# Substitutions in a Three-Helix Minibinder Against a CARD Domain-Containing Protein

The target is a CARD domain-containing protein from Siluroidei, the catfishes.

Target sequence: MESLRKNKVFLIETLSGDASICLQYVQNDNIITKRDYNNLNQPNHTEEKIIINLLDNLTNKGDETCRKFLKLLEKDEFQEIFPQLKKLFTPVSDWRV

Starting binder sequence: SYADIDFFIAQFMMGEVGDMLPGDPDFDYYAYKYYKENRPEFRELFLKVRKENPDKTVEEVFEIVAELMKPKMKEIKEKIKKAREEEKKKNQ

Predicted complex (target, then binder):
């Protein structure tokens, strides 16, 4: 829960690159239901708003749901779509700055 | 790389504002908005501090930048409070 809250702005920016694909993976991993997917995937919402609503949905479902989401963020397949996610799992000492 | 600097800025800003806006449905929008607006200034500050402290680790540079960013974070928190108050007026 703290990890998700701390990284919320970063996740909004990163996942907004393709909110539709993010929702598909989140549904396919059974983190949200098909009903949740349909409610979140609003064509009149910006990508950012879709991701904001997703993160709020996950928070409201509780810690187990958030743990599943954090595991999705770690998957190689998902990080190929959203490469900036690797930062979440890289120690600051390894950063190139 | 700006990507590493931007990630630090995002985490620092959310840590500073994360406990002040419980249950506000528009909070995430305004936090994101003000992060994007202020990110260039924070990037320049990091680069300046790094140049001035070439002997310090990345972690030590981030600690200095975090302290220097605190007055600006006070301003950002006030902007978020004002935006929240304006949203309450719309809902009356």
């Amino acid at each position: 829960m703290e990890s998700l809250r701390k990284n919320k702005v970063f996740l909004i920016e990163t996942l907004s690159g393709d909110a539709s694909i993010c929702l598909q993976y989140v549904q396919n991993d059974n983190i949200i239901t098909k009903r949740d997917y349909n409610n979140l995937n609003q064509p009149n919402h910006t990508e950012e708003k879709i991701i904001i609503n997703l993160l709020d949905n996950l928070t409201n479902k509780g810690d187990e749901t958030c743990r599943k989401f954090l595991k999705l963020l770690e998957k190689d397949e998902f990080q190929e779509i959203f490469p900036q996610l690797k930062k979440l799992f890289t120690p600051v000492s390894d950063w190139r700055v | 790389s700006y990507a590493d600097i931007d990630f630090f800025i995002a985490q620092f800003m959310m840590g500073e504002v994360g406990d002040m806006l419980p249950g506000d449905p528009d909070f995430d929008y305004y936090a994101y908005k003000y992060y994007k607006e202020n990110r260039p200034e924070f990037r320049e500050l990091f680069l300046k501090v790094r140049k001035e402290n070439p002997d310090k680790t990345v972690e030590e540079v981030f600690e200095i930048v975090a302290e220097l960013m605190k007055p600006k974070m006070k301003e950002i928190k006030e902007k978020i409070k004002k935006a929240r108050e304006e949203e309450k007026k719309k809902n009356q």

Every structure and every outcome below is computed, not measured: the effects are read from predicted complexes, judged at the binding interface.

## Helices 1 and 2 near the target's C-terminal tail

The first step places leucine in place of Phe46 in the starting design, which serves as the best design so far. Phe46 is on binder helix 2, where its ring rests against the target's Val97. The predicted effect is neutral, and the starting design is kept. Leu46 makes only slight contact with Val97, while the binder's Phe62 gains contact with that same residue. One greasy side chain replaces another here, and the neighboring contact may make up for the smaller reach.

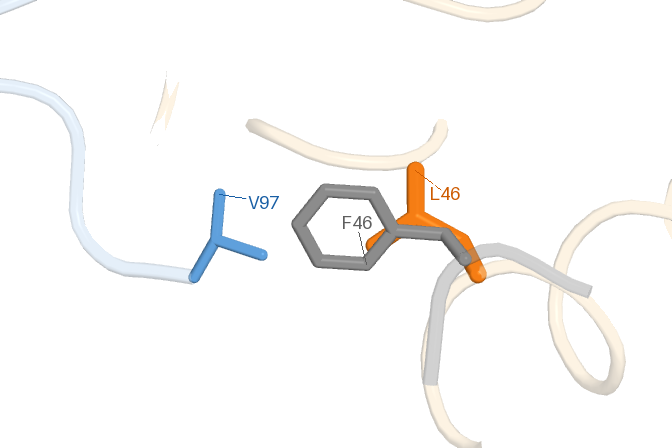
Leucine in place of Phe46, near target Val97; the old side chain is gray, the new one orange and the target's residues blue. Only one of the repeated predictions is pictured each time, with dashes for its possible hydrogen bonds; the text goes by what most predictions agree on, which may be fewer bonds.

The next step puts lysine in place of Phe7. This helix 1 residue sits among the target's Phe10, Lys87, Leu88 and Trp95, touching all four. The predicted effect is strongly negative, and Phe7 stays. The model no longer gives residue 7 a dependable position against the target. A likely reason is charge: lysine brings a positive group into a largely greasy pocket that already contains the target's positive Lys87.

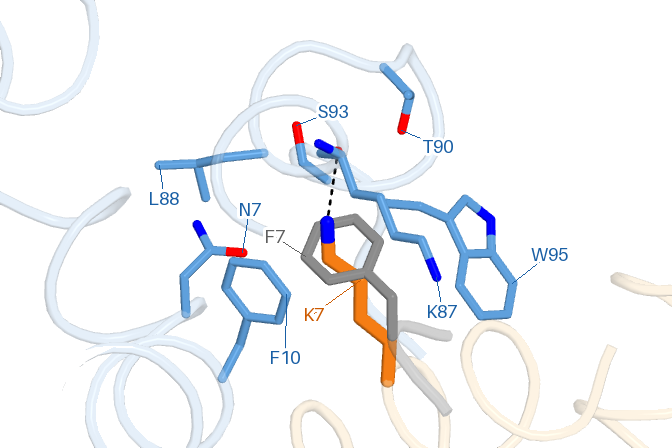
Lysine in place of Phe7, with target residues Asn7, Phe10, Lys87, Leu88, Thr90, Ser93 and Trp95.

## Helices 2 and 3: positions 31 and 68

This step makes two substitutions together: valine in place of Ala31 and lysine in place of Leu68. Ala31, on helix 2, lightly grazes the target's Val9; Leu68, on helix 3, has no lasting contact with the target. The pair is expected to be a much stronger binder, and it becomes the best design so far. Yet the listed contacts hardly move: Val31 still only grazes Val9, and Lys68 touches nothing on the target. The contacts do not explain the gain, and the two substitutions cannot be told apart.

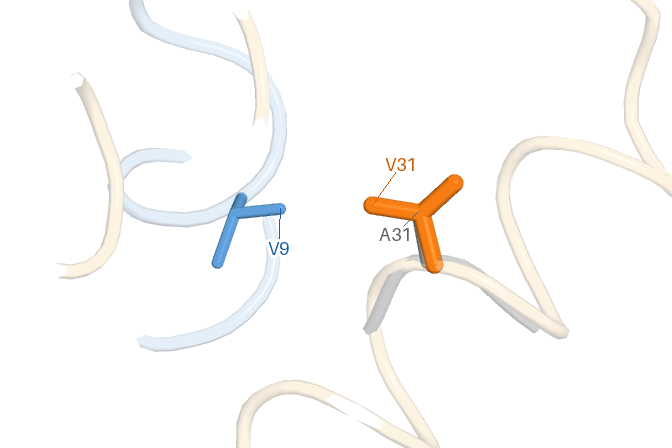
Valine in place of Ala31, near target Val9.

## Helix 2 against the target's first helix

Now threonine takes the place of Phe27 and leucine the place of Tyr32. Phe27 makes no lasting contact with the target, whereas Tyr32 lies against the target's Ile12, Glu13 and Glu48. The double variant is expected to be a much weaker binder and is set aside. Leu32 keeps Ile12 and Glu48 but loses Glu13, and the binder's Tyr35 also loses its packing against Glu13. The binder's Lys36 gains a salt bridge with Glu48. These shifts are too mixed to account for so large a drop.

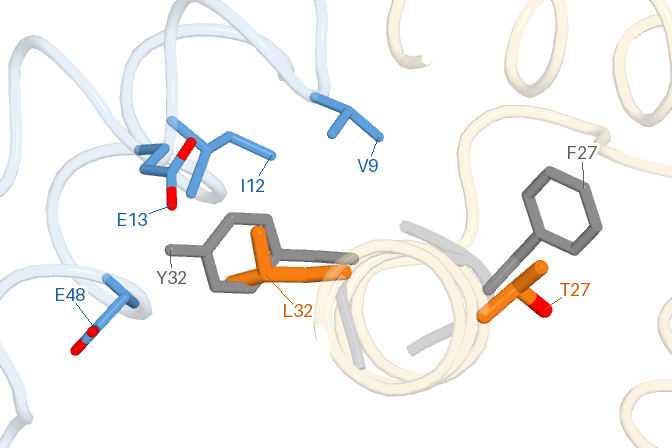
Leucine in place of Tyr32 and threonine in place of Phe27, with target residues Val9, Ile12, Glu13 and Glu48.

The following step again puts leucine in place of Tyr32, this time with isoleucine in place of Gly18 near the end of helix 1. Gly18 only skims the target's Arg5; Tyr32 has the contacts just described. The predicted effect is strongly negative, so neither substitution is carried forward. Ile18 lightly meets Arg5 and Lys6, and Leu32 again loses Glu13. Elsewhere, the binder's Asp28 ends up close to the target's Asp56, and this pairing of like charges may add to the cost.

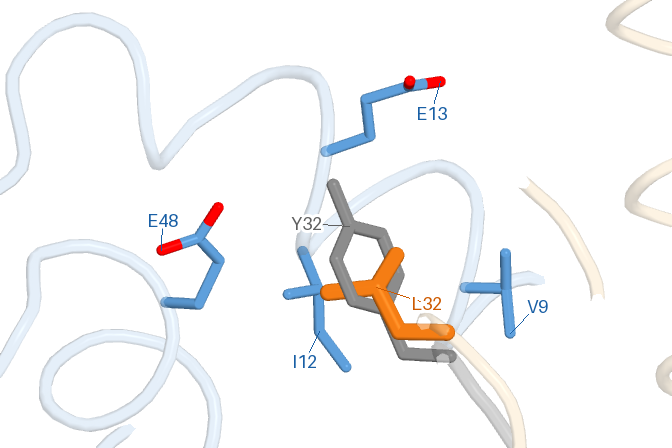
Leucine in place of Tyr32, with target residues Val9, Ile12, Glu13 and Glu48.

Leucine in place of Tyr32 is then tried alone, against the same three target residues. By itself it is expected to be a much weaker binder, and Tyr32 remains. Glu13 is lost once more, Lys36 again bridges to Glu48, and Asp28 again lies near Asp56. The leucine is therefore enough to produce a large predicted loss, which leaves the separate effects of Thr27 and Ile18 open. Losing the aromatic ring and its polar hydroxyl may matter, but the contacts alone do not settle it.

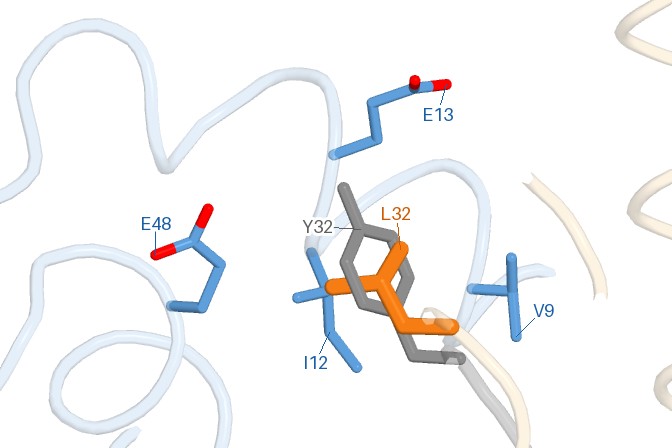
Leucine in place of Tyr32 alone, with target residues Val9, Ile12, Glu13 and Glu48.

## Helix 3, behind the contact surface

Here glutamine stands in place of Met69, a helix 3 residue with no lasting contact with the target. The predicted effect is strongly negative, and Met69 is retained. Gln69 does not reach the target either, but contacts change elsewhere: the binder's Phe62 loses both Val92 and Trp95, while Ile5 gains Val97 and Phe8 gains Trp95. The effect therefore looks indirect. Swapping a greasy side chain for a polar one may disturb how the binder holds Phe62 in place.

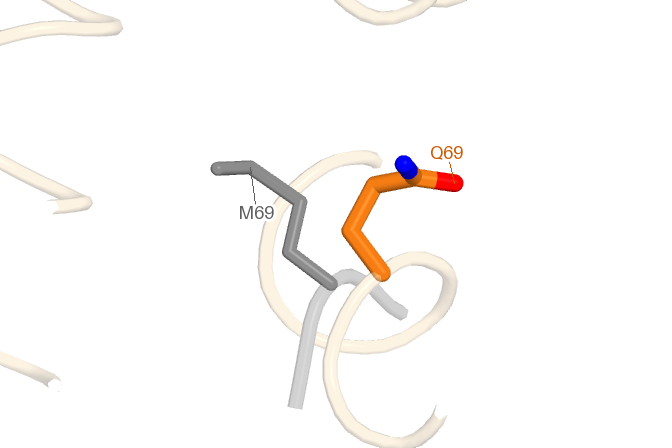
Glutamine in place of Met69, with no target residue close enough to be drawn.

## Helix 2: positions 27 and 32

Threonine in place of Phe27 now stands alone. As before, Phe27 has no lasting contact with the target. The predicted effect is positive, and the variant becomes the best design so far. Thr27 makes no lasting contact either; instead, the backbone of the binder's Gly23 gains a hydrogen bond to the target's Lys8, while Phe62 loses Val92. A smaller, more polar residue may suit this position, though the contacts give only indirect support.

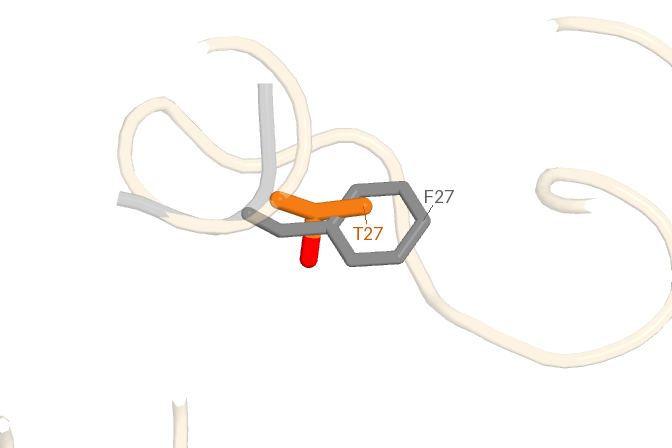
Threonine in place of Phe27, with no target residue close enough to be drawn.

With Thr27 in place, isoleucine replaces Tyr32, which still touches the target's Ile12, Glu13 and Glu48. This version is expected to be a much weaker binder, so the tyrosine stays. Ile32 meets Val9 and Ile12 but neither glutamate, and the Gly23 backbone bond to Lys8 disappears. Lys36 gains its salt bridge with Glu48. Isoleucine is greasy and has no polar group to offer the glutamates, which may be part of the cost.

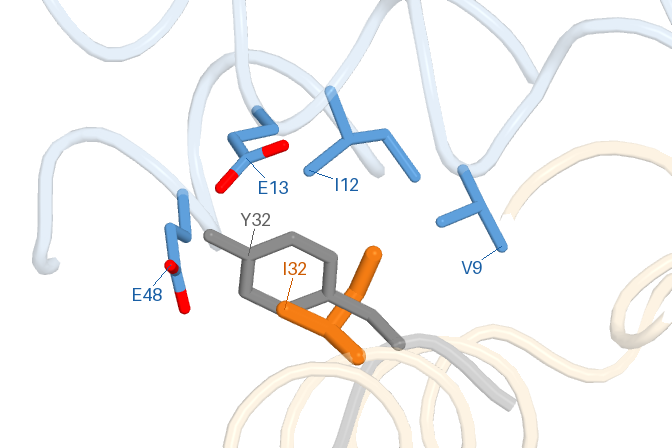
Isoleucine in place of Tyr32, with target residues Val9, Ile12, Glu13 and Glu48.

Valine in place of Tyr32 tests a slightly smaller side chain at the same three target residues. The predicted effect is neutral, and the best design so far keeps Tyr32. Val32 touches Val9 and Ile12, just as isoleucine does, and also gives up both glutamates. The binder's Pro25 gains contact with Ile52, and Lys36 bridges to Glu48. Lost glutamate contact therefore cannot by itself explain the large drop with isoleucine, and the reason for the difference remains unclear.

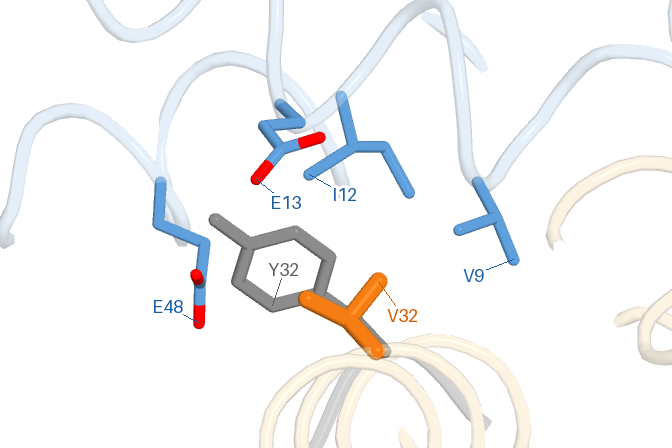
Valine in place of Tyr32, with target residues Val9, Ile12, Glu13 and Glu48.

## The chain start, the first loop and the target's tail

Alanine in place of Ser1 changes the binder's first residue, whose backbone shares a hydrogen bond with the backbone of the target's Arg96. The variant is predicted to bind about as well as before, and Ser1 is kept. Ala1 has only light contact with Arg96 and Val97. The serine side chain has no listed role of its own, which fits the small effect.

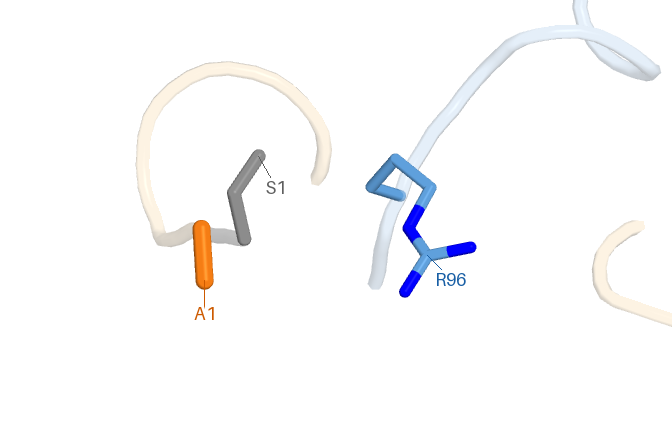
Alanine in place of Ser1, near target Arg96.

Next comes aspartate in place of Gly23, in the loop between helices 1 and 2. Gly23 offers the target only its backbone hydrogen bond to Lys8. The substitution is expected to be a stronger binder and becomes the best design so far. Asp23 forms salt bridges with the target's Arg5 and Lys8, and the backbones of the binder's Leu21 and Pro22 gain hydrogen bonds to Arg5. The likely reason is simple: a negative side chain now faces two positive ones.

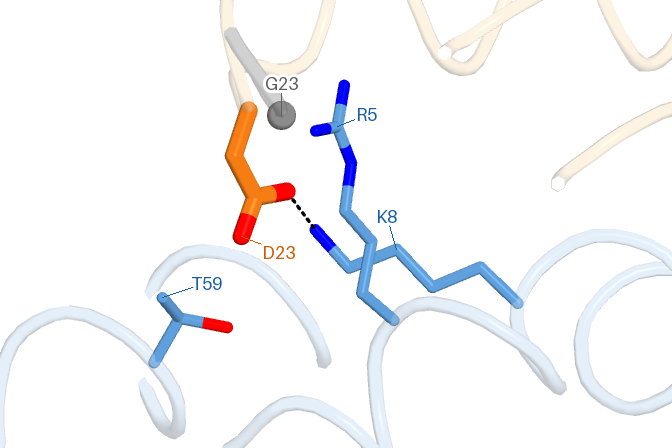
Aspartate in place of Gly23, with target residues Arg5, Lys8 and Thr59.

Histidine then replaces Phe46, which still rests against the target's Val97. The predicted effect is neutral, and Phe46 stays. His46 has no lasting contact with the target. Other contacts trade places: Asp23 loses its salt bridge with Arg5 while the binder's Asp19 gains one, and Phe62 regains Val92. Together with the earlier leucine result, this suggests that the Phe46 contact contributes little on its own.

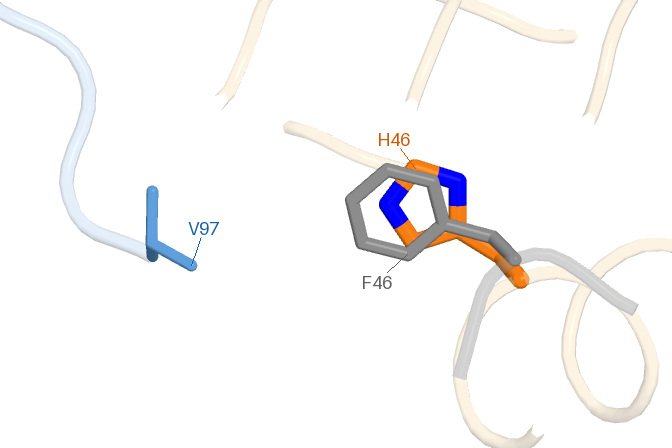
Histidine in place of Phe46, near target Val97.

Two substitutions follow together: leucine in place of Phe46 and histidine in place of Arg50. Both original residues touch the target's Val97, and the Arg50 side chain also hydrogen-bonds to that residue's backbone. The pair comes out level with the best design so far and is not adopted. Leu46 and His50 both still touch Val97, but the hydrogen bond is gone. Phe62 gains Val97, which may offset part of that loss; the two effects cannot be separated.

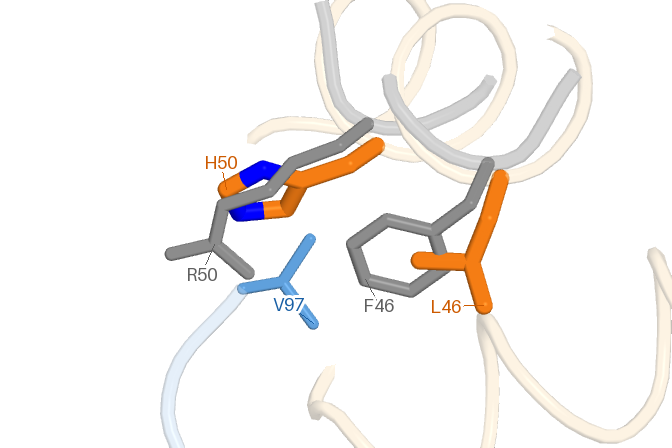
Histidine in place of Arg50 and leucine in place of Phe46, near target Val97.

## Helices 1 and 3 at the target's C-terminal end

Serine in place of Asp4 is combined with glutamate in place of Ala10, both on helix 1. Asp4 forms a salt bridge with the target's Lys87, touches Trp95 and Val97, and hydrogen-bonds through its side chain to the backbone of Arg96. Ala10 sits against the target's Val9 and Phe10. The pair is expected to be a much weaker binder and is rejected. Neither new residue has a dependable position at the target. Serine cannot supply the charge that pairs with Lys87, while glutamate brings charge to a greasy patch; either could contribute, and the blame cannot be divided.

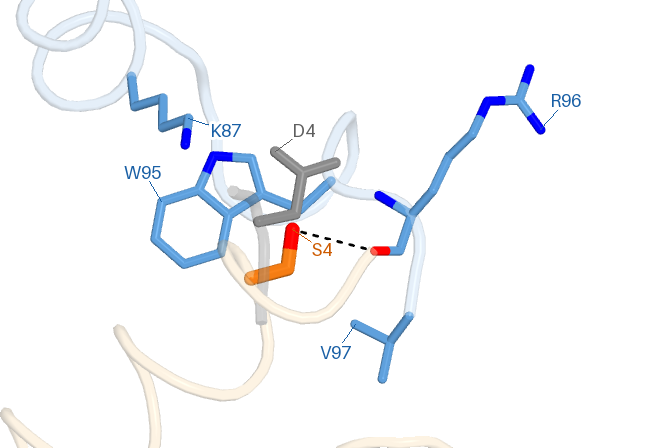
Serine in place of Asp4, with target residues Lys87, Trp95, Arg96 and Val97.

Glutamine in place of Glu59 removes a negative charge from helix 3, where Glu59 lies against the target's Val92. The predicted effect is neutral, and Glu59 is retained. Gln59 touches Val92 only lightly, and the neighboring Val58 loses its contact there as well. Glu59 has no salt bridge with the target, so losing its charge may cost little.

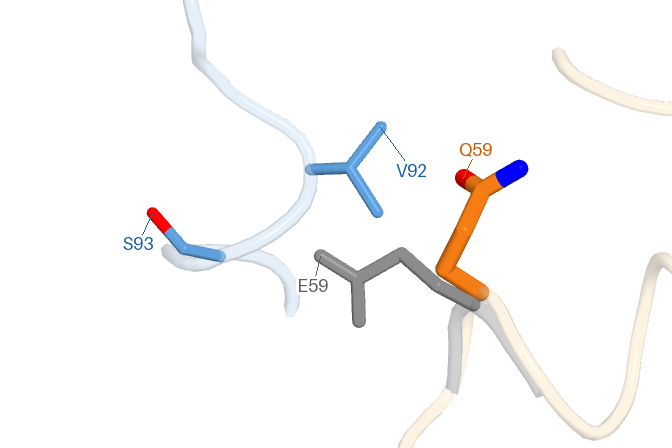
Glutamine in place of Glu59, with target residues Val92 and Ser93.

## The resulting complex

The best design overall carries Asp23, Thr27, Val31 and Lys68, and is expected to be a much stronger binder than the starting design.

Final binder sequence: SYADIDFFIAQFMMGEVGDMLPDDPDTDYYVYKYYKENRPEFRELFLKVRKENPDKTVEEVFEIVAEKMKPKMKEIKEKIKKAREEEKKKNQ

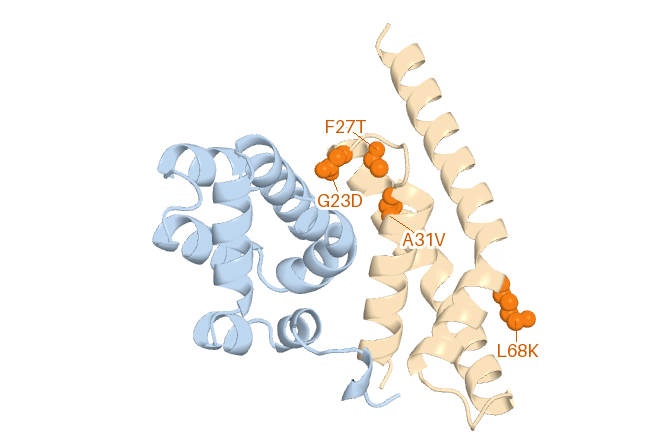
The whole final complex, with the target pale blue, the binder pale orange and the side chains that differ from the start shown as orange spheres.

## What this target wants from a binder

The predictions favor a binder that matches greasy and charged patches separately. On helix 1, position 7 calls for a large greasy, aromatic side chain among Phe10, Leu88 and Trp95; lysine there is strongly disfavored. Asp4 answers Lys87, and small Ala10 fits beside Val9 and Phe10. Both are worth keeping, although they were changed only together.

The target's positive Arg5 and Lys8 favor a negative side chain at position 23, the clearest gain that the contacts support. Asp28 also pairs with Lys8, and Arg39 with the target's Glu13, but neither was tested.

Position 32 favors tyrosine. Leucine and isoleucine are best avoided, while valine is tolerated for reasons the contacts do not reveal. Positions 1, 46 and 59 appear forgiving of the changes tried, and histidine at 50 is tolerated alongside Leu46.

Residues away from the target deserve equal care. The predictions favor threonine at 27 and methionine over glutamine at 69. Val31 and Lys68 help as a pair, with their individual shares unknown.